# Side-chain substitutions in a minibinder against toxin Y4kP

The starting design was a helical minibinder of 77 residues, modelled against toxin Y4kP from Pseudomonadota. The target sequence shown may be a single domain of that protein.

Target: MQVAWTKPALEDLDQIQDYVAQDSPRAAYRLVADILSSVDTTLPNNPMAGRPGRIDATREWVVPQTRYIIAYRITSKIEVLAVVHGAREWPAYFG

Starting design: NKYEKLAKIALEEFKKNKTPENFRKAYVLQFKVFLSTIYDWQQEAGSKGKSGSGIRFEVLAEQKAAFENIDRILRSQ

Predicted complex (target, then binder):
Amino acid sequence: MQVAWTKPALEDLDQIQDYVAQDSPRAAYRLVADILSSVDTTLPNNPMAGRPGRIDATREWVVPQTRYIIAYRITSKIEVLAVVHGAREWPAYFG
Amino acid sequence: NKYEKLAKIALEEFKKNKTPENFRKAYVLQFKVFLSTIYDWQQEAGSKGKSGSGIRFEVLAEQKAAFENIDRILRSQ
């Protein structure tokens, strides 16, 4: 099963990168690269790894060793809808 | 892509004046180039029957090379 990133989810990564890069551009790169890699190595083979999400028809998966949560849905592929820091207010809707 | 143009300008500024601020600017803009093209690369890979994971691996490798180039320039002072 393939993973596809929606534009809003990529915008979330961009915002995360901008926030972290204020202190360390290299750390921001590593974090975002780790998030991308973790999703690619886990969700294709374990689509049900996430818990049922706060928004209907979505699932939430905590990226290991981070506080970031992947919101996704399962169709013919795994569609990544958002990347949210666990301490932040959750959006009412995706997308 | 407007980020490609901005990233090129920022890299040239960094080459001329190797300050922490110019380094940060070049680094951040290069990553925005990467993110702005992922969606398009996913669509292109899908239309050719390629694996999405394979395309992201290639994109991550290109990103790594671009960041290493910026790091190399910093160290050449």
């Amino acid at each position: 099963m393939q993973v596809a990133w929606t534009k809003p989810a990529l915008e979330d990564l961009d915002q995360i990168q901008d926030y972290v890069a204020q202190d360390s551009p290299r750390a921001a790169y590593r974090l975002v690269a780790d998030i991308l890699s973790s999703v690619d190595t886990t969700l294709p083979n374990n689509p049900m790894a996430g818990r049922p999400g706060r928004i209907d028809a979505t699932r939430e998966w905590v990226v290991p060793q981070t506080r970031y949560i992947i919101a996704y849905r399962i169709t013919s592929k795994i569609e990544v809808l958002a990347v949210v820091h666990g301490a932040r207010e959750w959006p009412a809707y995706f997308g | 892509n407007k980020y490609e143009k901005l990233a090129k300008i920022a890299l040239e500024e960094f080459k001329k004046n190797k300050t922490p601020e110019n380094f940060r600017k070049a680094y951040v803009l290069q990553f925005k180039v990467f993110l702005s093209t992922i969606y398009d690369w996913q669509q292109e890979a899908g239309s050719k029957g390629k694996s999405g994971s394979g395309i992201r691996f290639e994109v991550l490798a290109e990103q790594k090379a671009a960041f290493e180039n910026i790091d190399r320039i910093l160290r050449s002072q």

Binder helix 2 ran along the target's helices, from target Pro25 past Gln17 to Leu10, and reached a target strand at Trp5. After a loop, binder helix 3 ran back past target Asp40, Ala33 and Tyr29 to Arg26.

All structures and outcomes here came from computation, and none from experiment. Each trial was built on and compared with the best design up to that point, called the reference. Substitutions always refer to the binder.

## Trial 1: Tyr39→Trp and Gly52→Val

Tyr39 in helix 2 lay against target Lys7 and Leu10, while Gly52 in the loop grazed target Gln2. The double substitution was predicted to enhance affinity and became the reference. Trp39 kept the same partners, and Val52 lightly touched target Gln2 and Val3. The larger side chains may have buried more surface, but their contributions could not be separated.

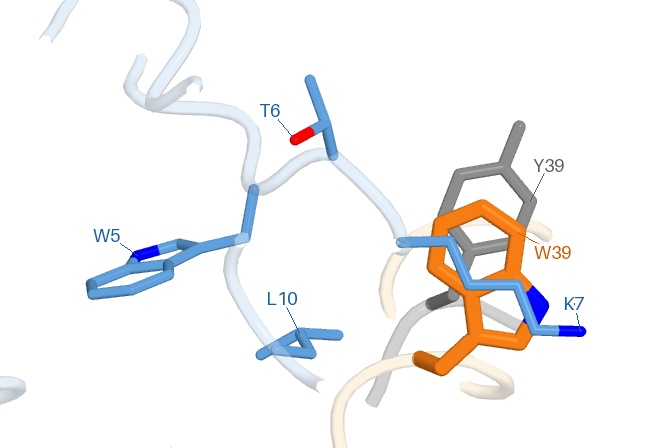
Tyr39→Trp, with the old side chain in gray, the new one in orange, and target Trp5, Thr6, Lys7 and Leu10 in blue. In every panel, a dashed line is a polar contact in that particular model; the discussion ignores those that don't recur across predictions.

## Trial 2: Phe67→Trp

Phe67 in helix 3 rested on target Tyr29. Tryptophan left the modelled hold on the target looser, so the reference stood. Trp67 still met Tyr29, and the contacts did not explain the loss, though the larger ring may have fitted less comfortably.

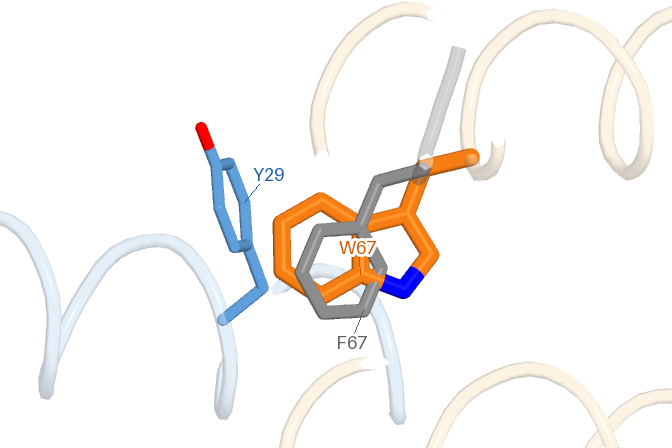
Phe67→Trp beside target Tyr29.

## Trial 3: Lys32→Ala

Lys32 in helix 2 formed salt bridges with target Asp14 and Asp18. Set against the reference, the alanine variant was a weaker predicted binder and was dropped. Ala32 had no stable partner, and binder Arg24 and Tyr27 lost their packing with target Pro25 and Arg26, respectively. Removing the positive charge that complemented the aspartates was the likely cause.

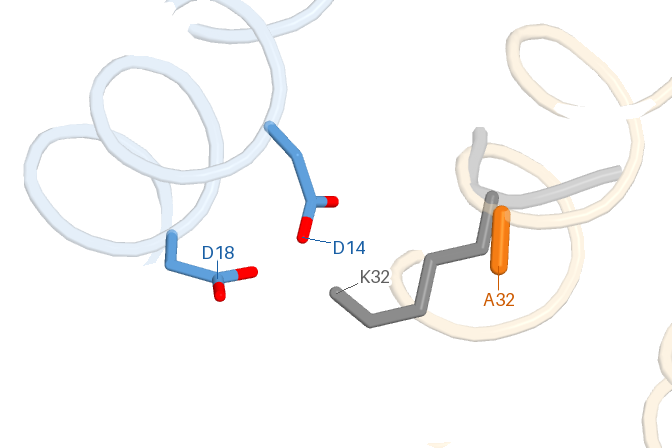
Lys32→Ala opposite target Asp14 and Asp18.

## Trial 4: Arg24→Ser and Leu35→Trp

Both positions lay in helix 2, where Arg24 touched target Ala21 and Pro25, and Leu35 touched target Leu13 and Asp14. The binder bearing both substitutions fell far short of the reference in the predictions and was discarded. It could not be placed reliably on the target. Tryptophan may have been too bulky for the space between the helices, or serine too short to replace arginine, but neither was tested alone.

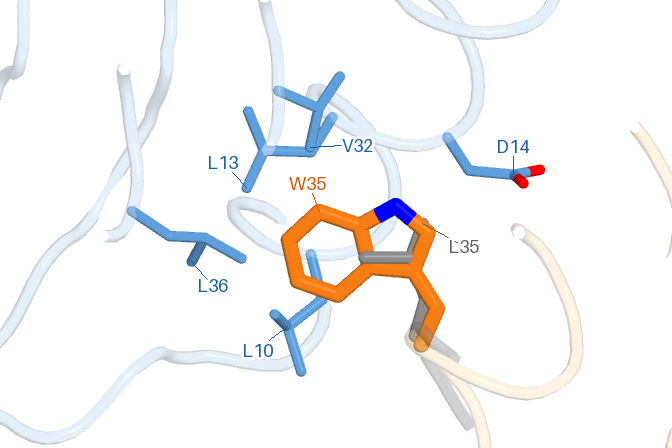
Leu35→Trp among target Leu10, Leu13, Asp14, Val32 and Leu36.

## Trial 5: Lys64→Met

Lys64 in helix 3 made only glancing contact with target Tyr29. Methionine was predicted to lower affinity and was not kept. Met64 nevertheless packed against Tyr29, and binder Ile38 gained contact with target Leu10. These gains left the result unexplained and showed that added contact need not improve a design.

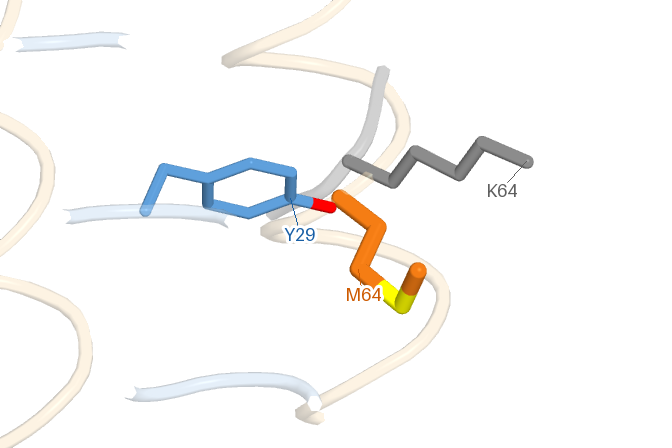
Lys64→Met near target Tyr29.

## Trial 6: Gln42→Trp

Gln42 in helix 2 sat against target Ala4 and Trp5 and hydrogen-bonded to the Trp5 backbone. Tryptophan made the computed hold far looser, and glutamine stayed. The model gave no dependable arrangement of the complex. A glutamine amide suits the exposed backbone of a strand, and a bulky indole probably could not reproduce that bond.

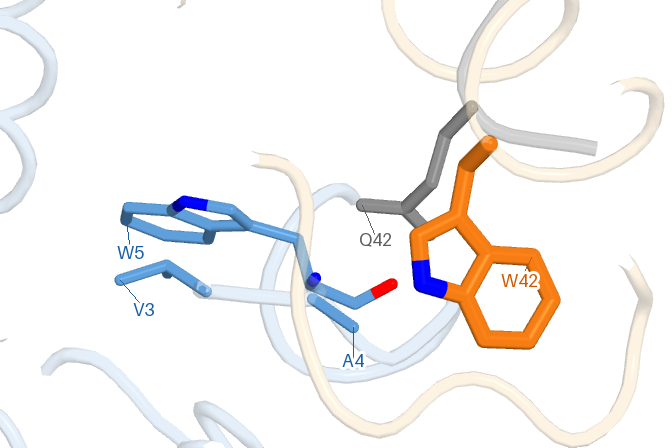
Gln42→Trp, laid onto the reference pose, with target Val3, Ala4 and Trp5.

## Trial 7: Phe57→Val and Phe67→Tyr

In helix 3, Phe57 brushed target Ser37 and Thr41, while Phe67 leaned on target Tyr29. The double variant was modelled as a weaker binder than the reference and was set aside. Neither Val57 nor Tyr67 stayed in contact with the target. Lost packing was a plausible cause, although it could not be assigned to either position.

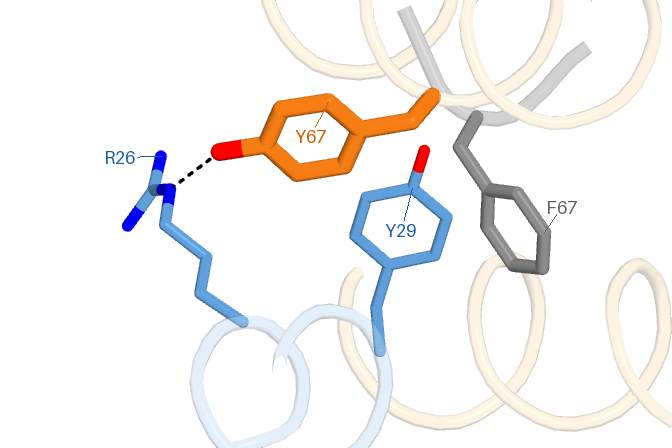
Phe67→Tyr with target Arg26 and Tyr29.

## Trial 8: Tyr27→Phe

Tyr27 in helix 2 lay across target Pro25, Arg26 and Tyr29. The binder bearing phenylalanine underperformed the reference in the predictions, so tyrosine remained. Phe27 kept Pro25 and Arg26 but lost Tyr29. Because the residues differ only by a hydroxyl, that group may have helped to position the ring.

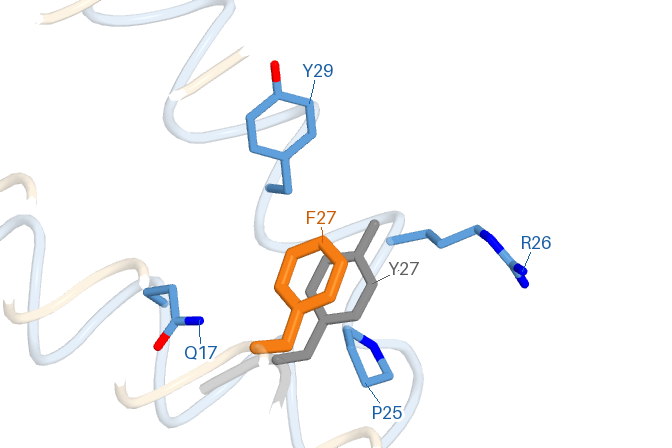
Tyr27→Phe with target Gln17, Pro25, Arg26 and Tyr29.

## Trial 9: Phe31→His

Phe31 in helix 2 nestled against target Gln17, Tyr29 and Val32. Histidine was predicted to roughly preserve affinity, and the reference was unchanged. His31 kept Gln17 and Val32 but not Tyr29, while binder Arg24 gained a hydrogen bond to the backbone of target Ala21. The site apparently did not require a phenyl ring.

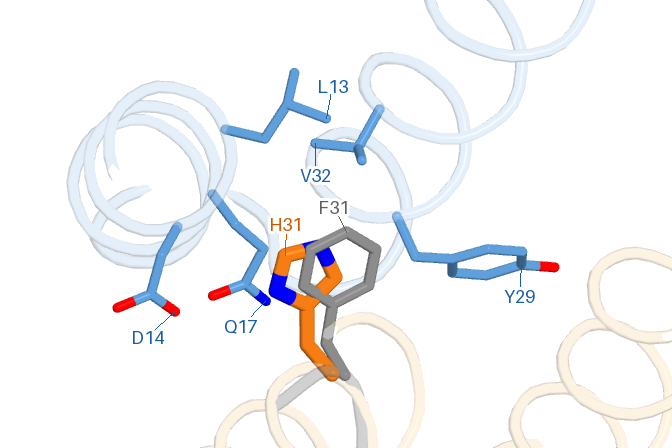
Phe31→His among target Leu13, Asp14, Gln17, Tyr29 and Val32.

## Trial 10: Phe31→Leu

Leucine next replaced the same phenylalanine beside target Gln17, Tyr29 and Val32. It made the predicted hold far tighter, and this variant became the reference. Leu31 fitted against target Gln17, Ala28 and Tyr29, and its backbone hydrogen-bonded to Gln17. Binder Arg24 bonded to the backbone of target Ala21, and binder Phe34 reached target Tyr29 and Val32, although binder Phe23 and Tyr27 lost target Pro25 and Tyr29, respectively. A smaller side chain that remained hydrophobic may have let the helix seat better.

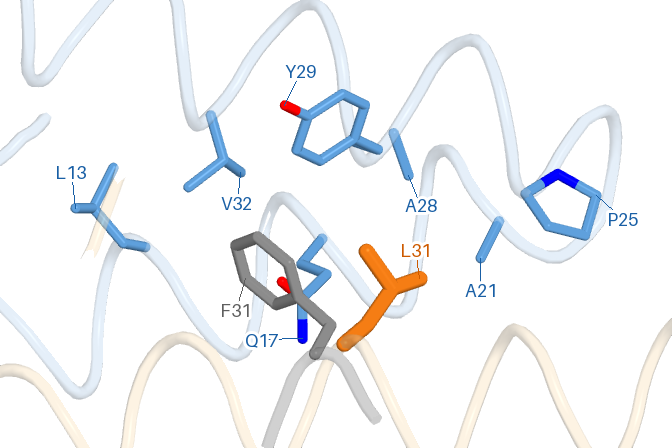
Phe31→Leu with nearby target residues, including Gln17, Ala28, Tyr29 and Val32.

## Trial 11: Lys32→Val

In the new reference, Lys32 still paired with target Asp14 and Asp18. The valine variant was a far weaker binder by computation and was not carried forward. Its position on the target was too uncertain to describe contacts. Like alanine, valine removed the charge, and its branched side chain, less suited to a helix, may have added to the cost.

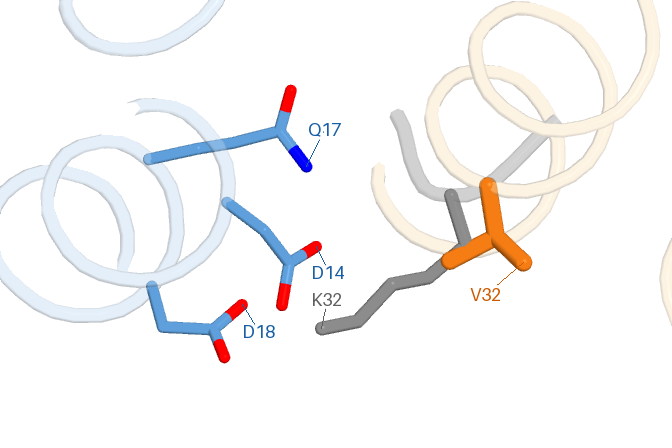
Lys32→Val, laid onto the reference pose, with target Asp14, Gln17 and Asp18.

## Trial 12: Gln42→Tyr

Gln42 still touched target Ala4 and Trp5 and bonded to the Trp5 backbone. The binder bearing tyrosine was predicted to fare far worse than the reference and was rejected. Tyr42 retained only the packing against Trp5. Hydrogen bonds from binder Val52 to target Gln2 and from binder Arg56 to target Val3 also disappeared, as did the contact of binder Ile38 with target Leu10. A large ring here probably disturbed the fit along the whole strand.

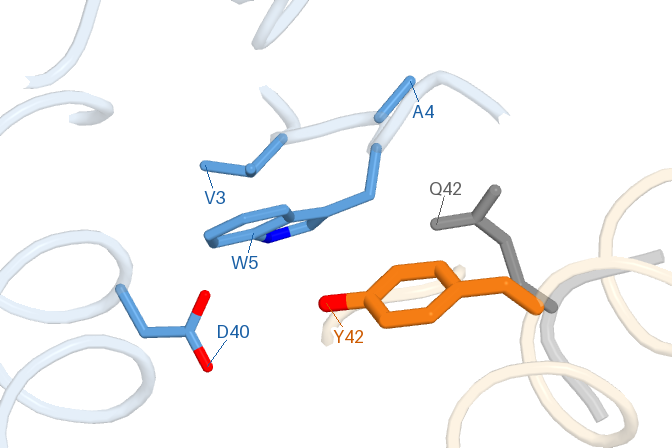
Gln42→Tyr with target Val3, Ala4, Trp5 and Asp40.

## Trial 13: Phe67→Asp

Aspartate replaced the Phe67 ring that rested on target Tyr29. Computed affinity was about the same, and the reference kept phenylalanine. Asp67 still touched Tyr29 and formed salt bridges with target Arg26 and Arg30. Among other shifts, binder Tyr27 gained a hydrogen bond to target Arg26, while binder Arg24 and Leu31 lost theirs to target Ala21 and Gln17. The gains and losses may have cancelled.

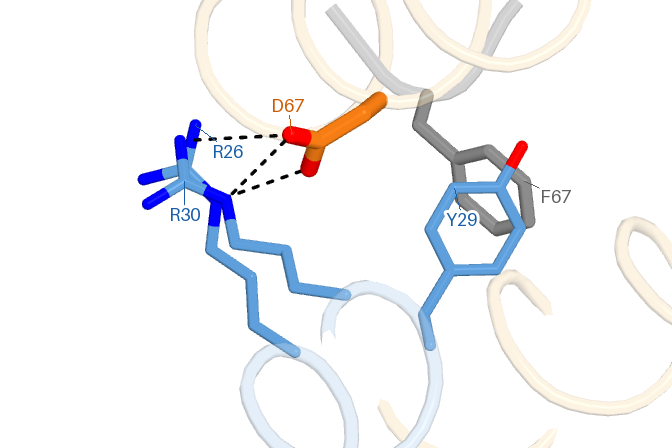
Phe67→Asp with target Arg26, Tyr29 and Arg30.

## Trial 14: Ser53→Gly

Ser53 in the loop only skimmed target Gln2 and Asp40. Glycine left the modelled hold much as it was and was not adopted. Gly53 remained in faint contact with Gln2, and binder Arg24 lost its packing with target Pro25. The serine side chain seemed to contribute little.

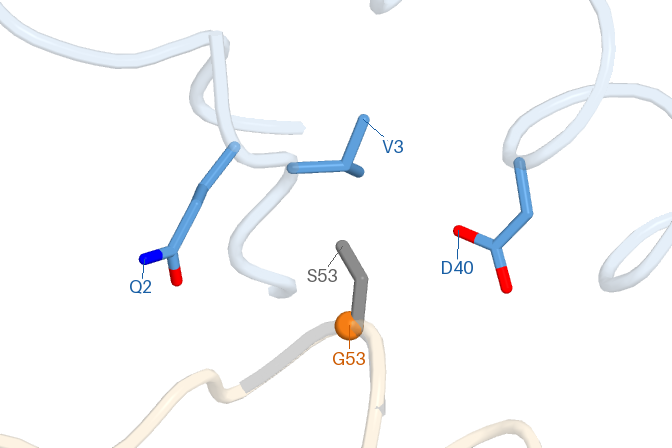
Ser53→Gly near target Gln2, Val3 and Asp40.

## Trial 15: Gly46→Glu

Gly46, late in helix 2, had no consistent contact with the target. The glutamate variant was a stronger predicted binder than the reference and replaced it. Glu46 formed a salt bridge with Lys77 in a target loop. That pairing probably explained the gain, perhaps helped by glutamate's greater tendency to form a helix.

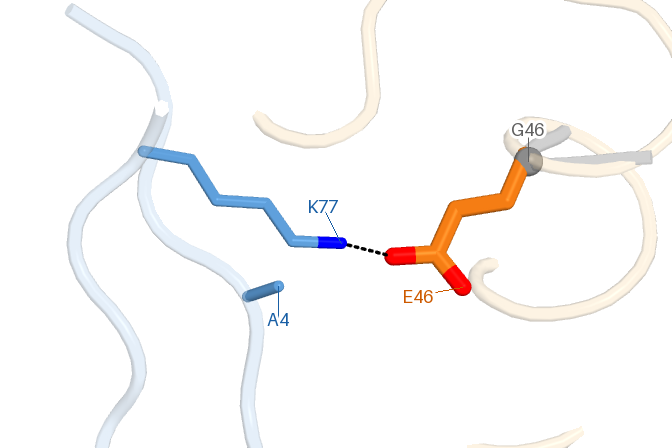
Gly46→Glu with target Ala4 and Lys77.

## Trial 16: Phe34→Met

Phe34 in helix 2 pressed against target Tyr29, Val32, Ala33 and Leu36. The binder bearing methionine outperformed the reference in the predictions and was kept. Met34 touched Tyr29, Val32 and Leu36 only lightly. Binder Phe23 and Arg24 gained packing with target Pro25 and Ala21, and the backbone hydrogen bond to target Gln17 moved from binder Leu31 to Val28. Binder Leu35 and Gln42 lost some packing. A flexible side chain may have let the helix settle, but the contacts gave no clear explanation.

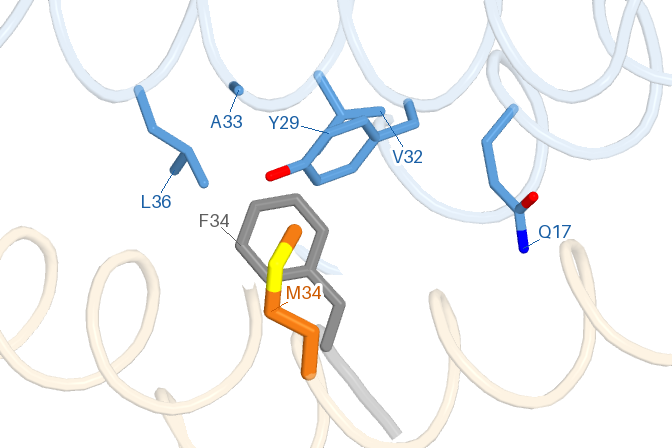
Phe34→Met among target Gln17, Tyr29, Val32, Ala33 and Leu36.

## The design with Phe31→Leu, Phe34→Met, Tyr39→Trp, Gly46→Glu and Gly52→Val

The variant from trial 16 ranked best overall and was predicted to bind far better than the starting design, with a confidently modelled interface.

Final design: NKYEKLAKIALEEFKKNKTPENFRKAYVLQLKVMLSTIWDWQQEAESKGKSVSGIRFEVLAEQKAAFENIDRILRSQ

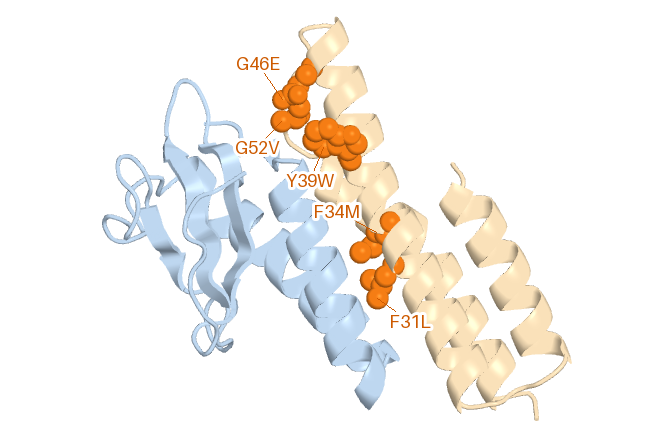
The whole final complex, with the target in pale blue, the binder in pale orange, and side chains that differ from the start as orange spheres.

## What the predictions favored against Y4kP

Binder helix 2 carried most of the interface. The predictions favored lysine at position 32 opposite target Asp14 and Asp18, glutamine at 42 to bond with the backbone of target Trp5, and glutamate at 46 to reach target Lys77. Near target Tyr29 and Val32, they preferred nonaromatic hydrophobic residues, with leucine at 31 and methionine at 34, while tyrosine suited position 27. Binder Trp39 and Val52 were supported only as a pair. In helix 3, Arg56 and Asp71 paired with target Asp40 and Arg26, but neither was varied.

The models tolerated glycine at binder position 53 and aspartate at 67. They argued most strongly against large rings at 42 and valine at 32, and also against alanine at 32, phenylalanine at 27, methionine at 64 and tryptophan at 67. Binder Ser24 with Trp35 was strongly disfavored, and Val57 with Tyr67 less so, though each was tested only in combination.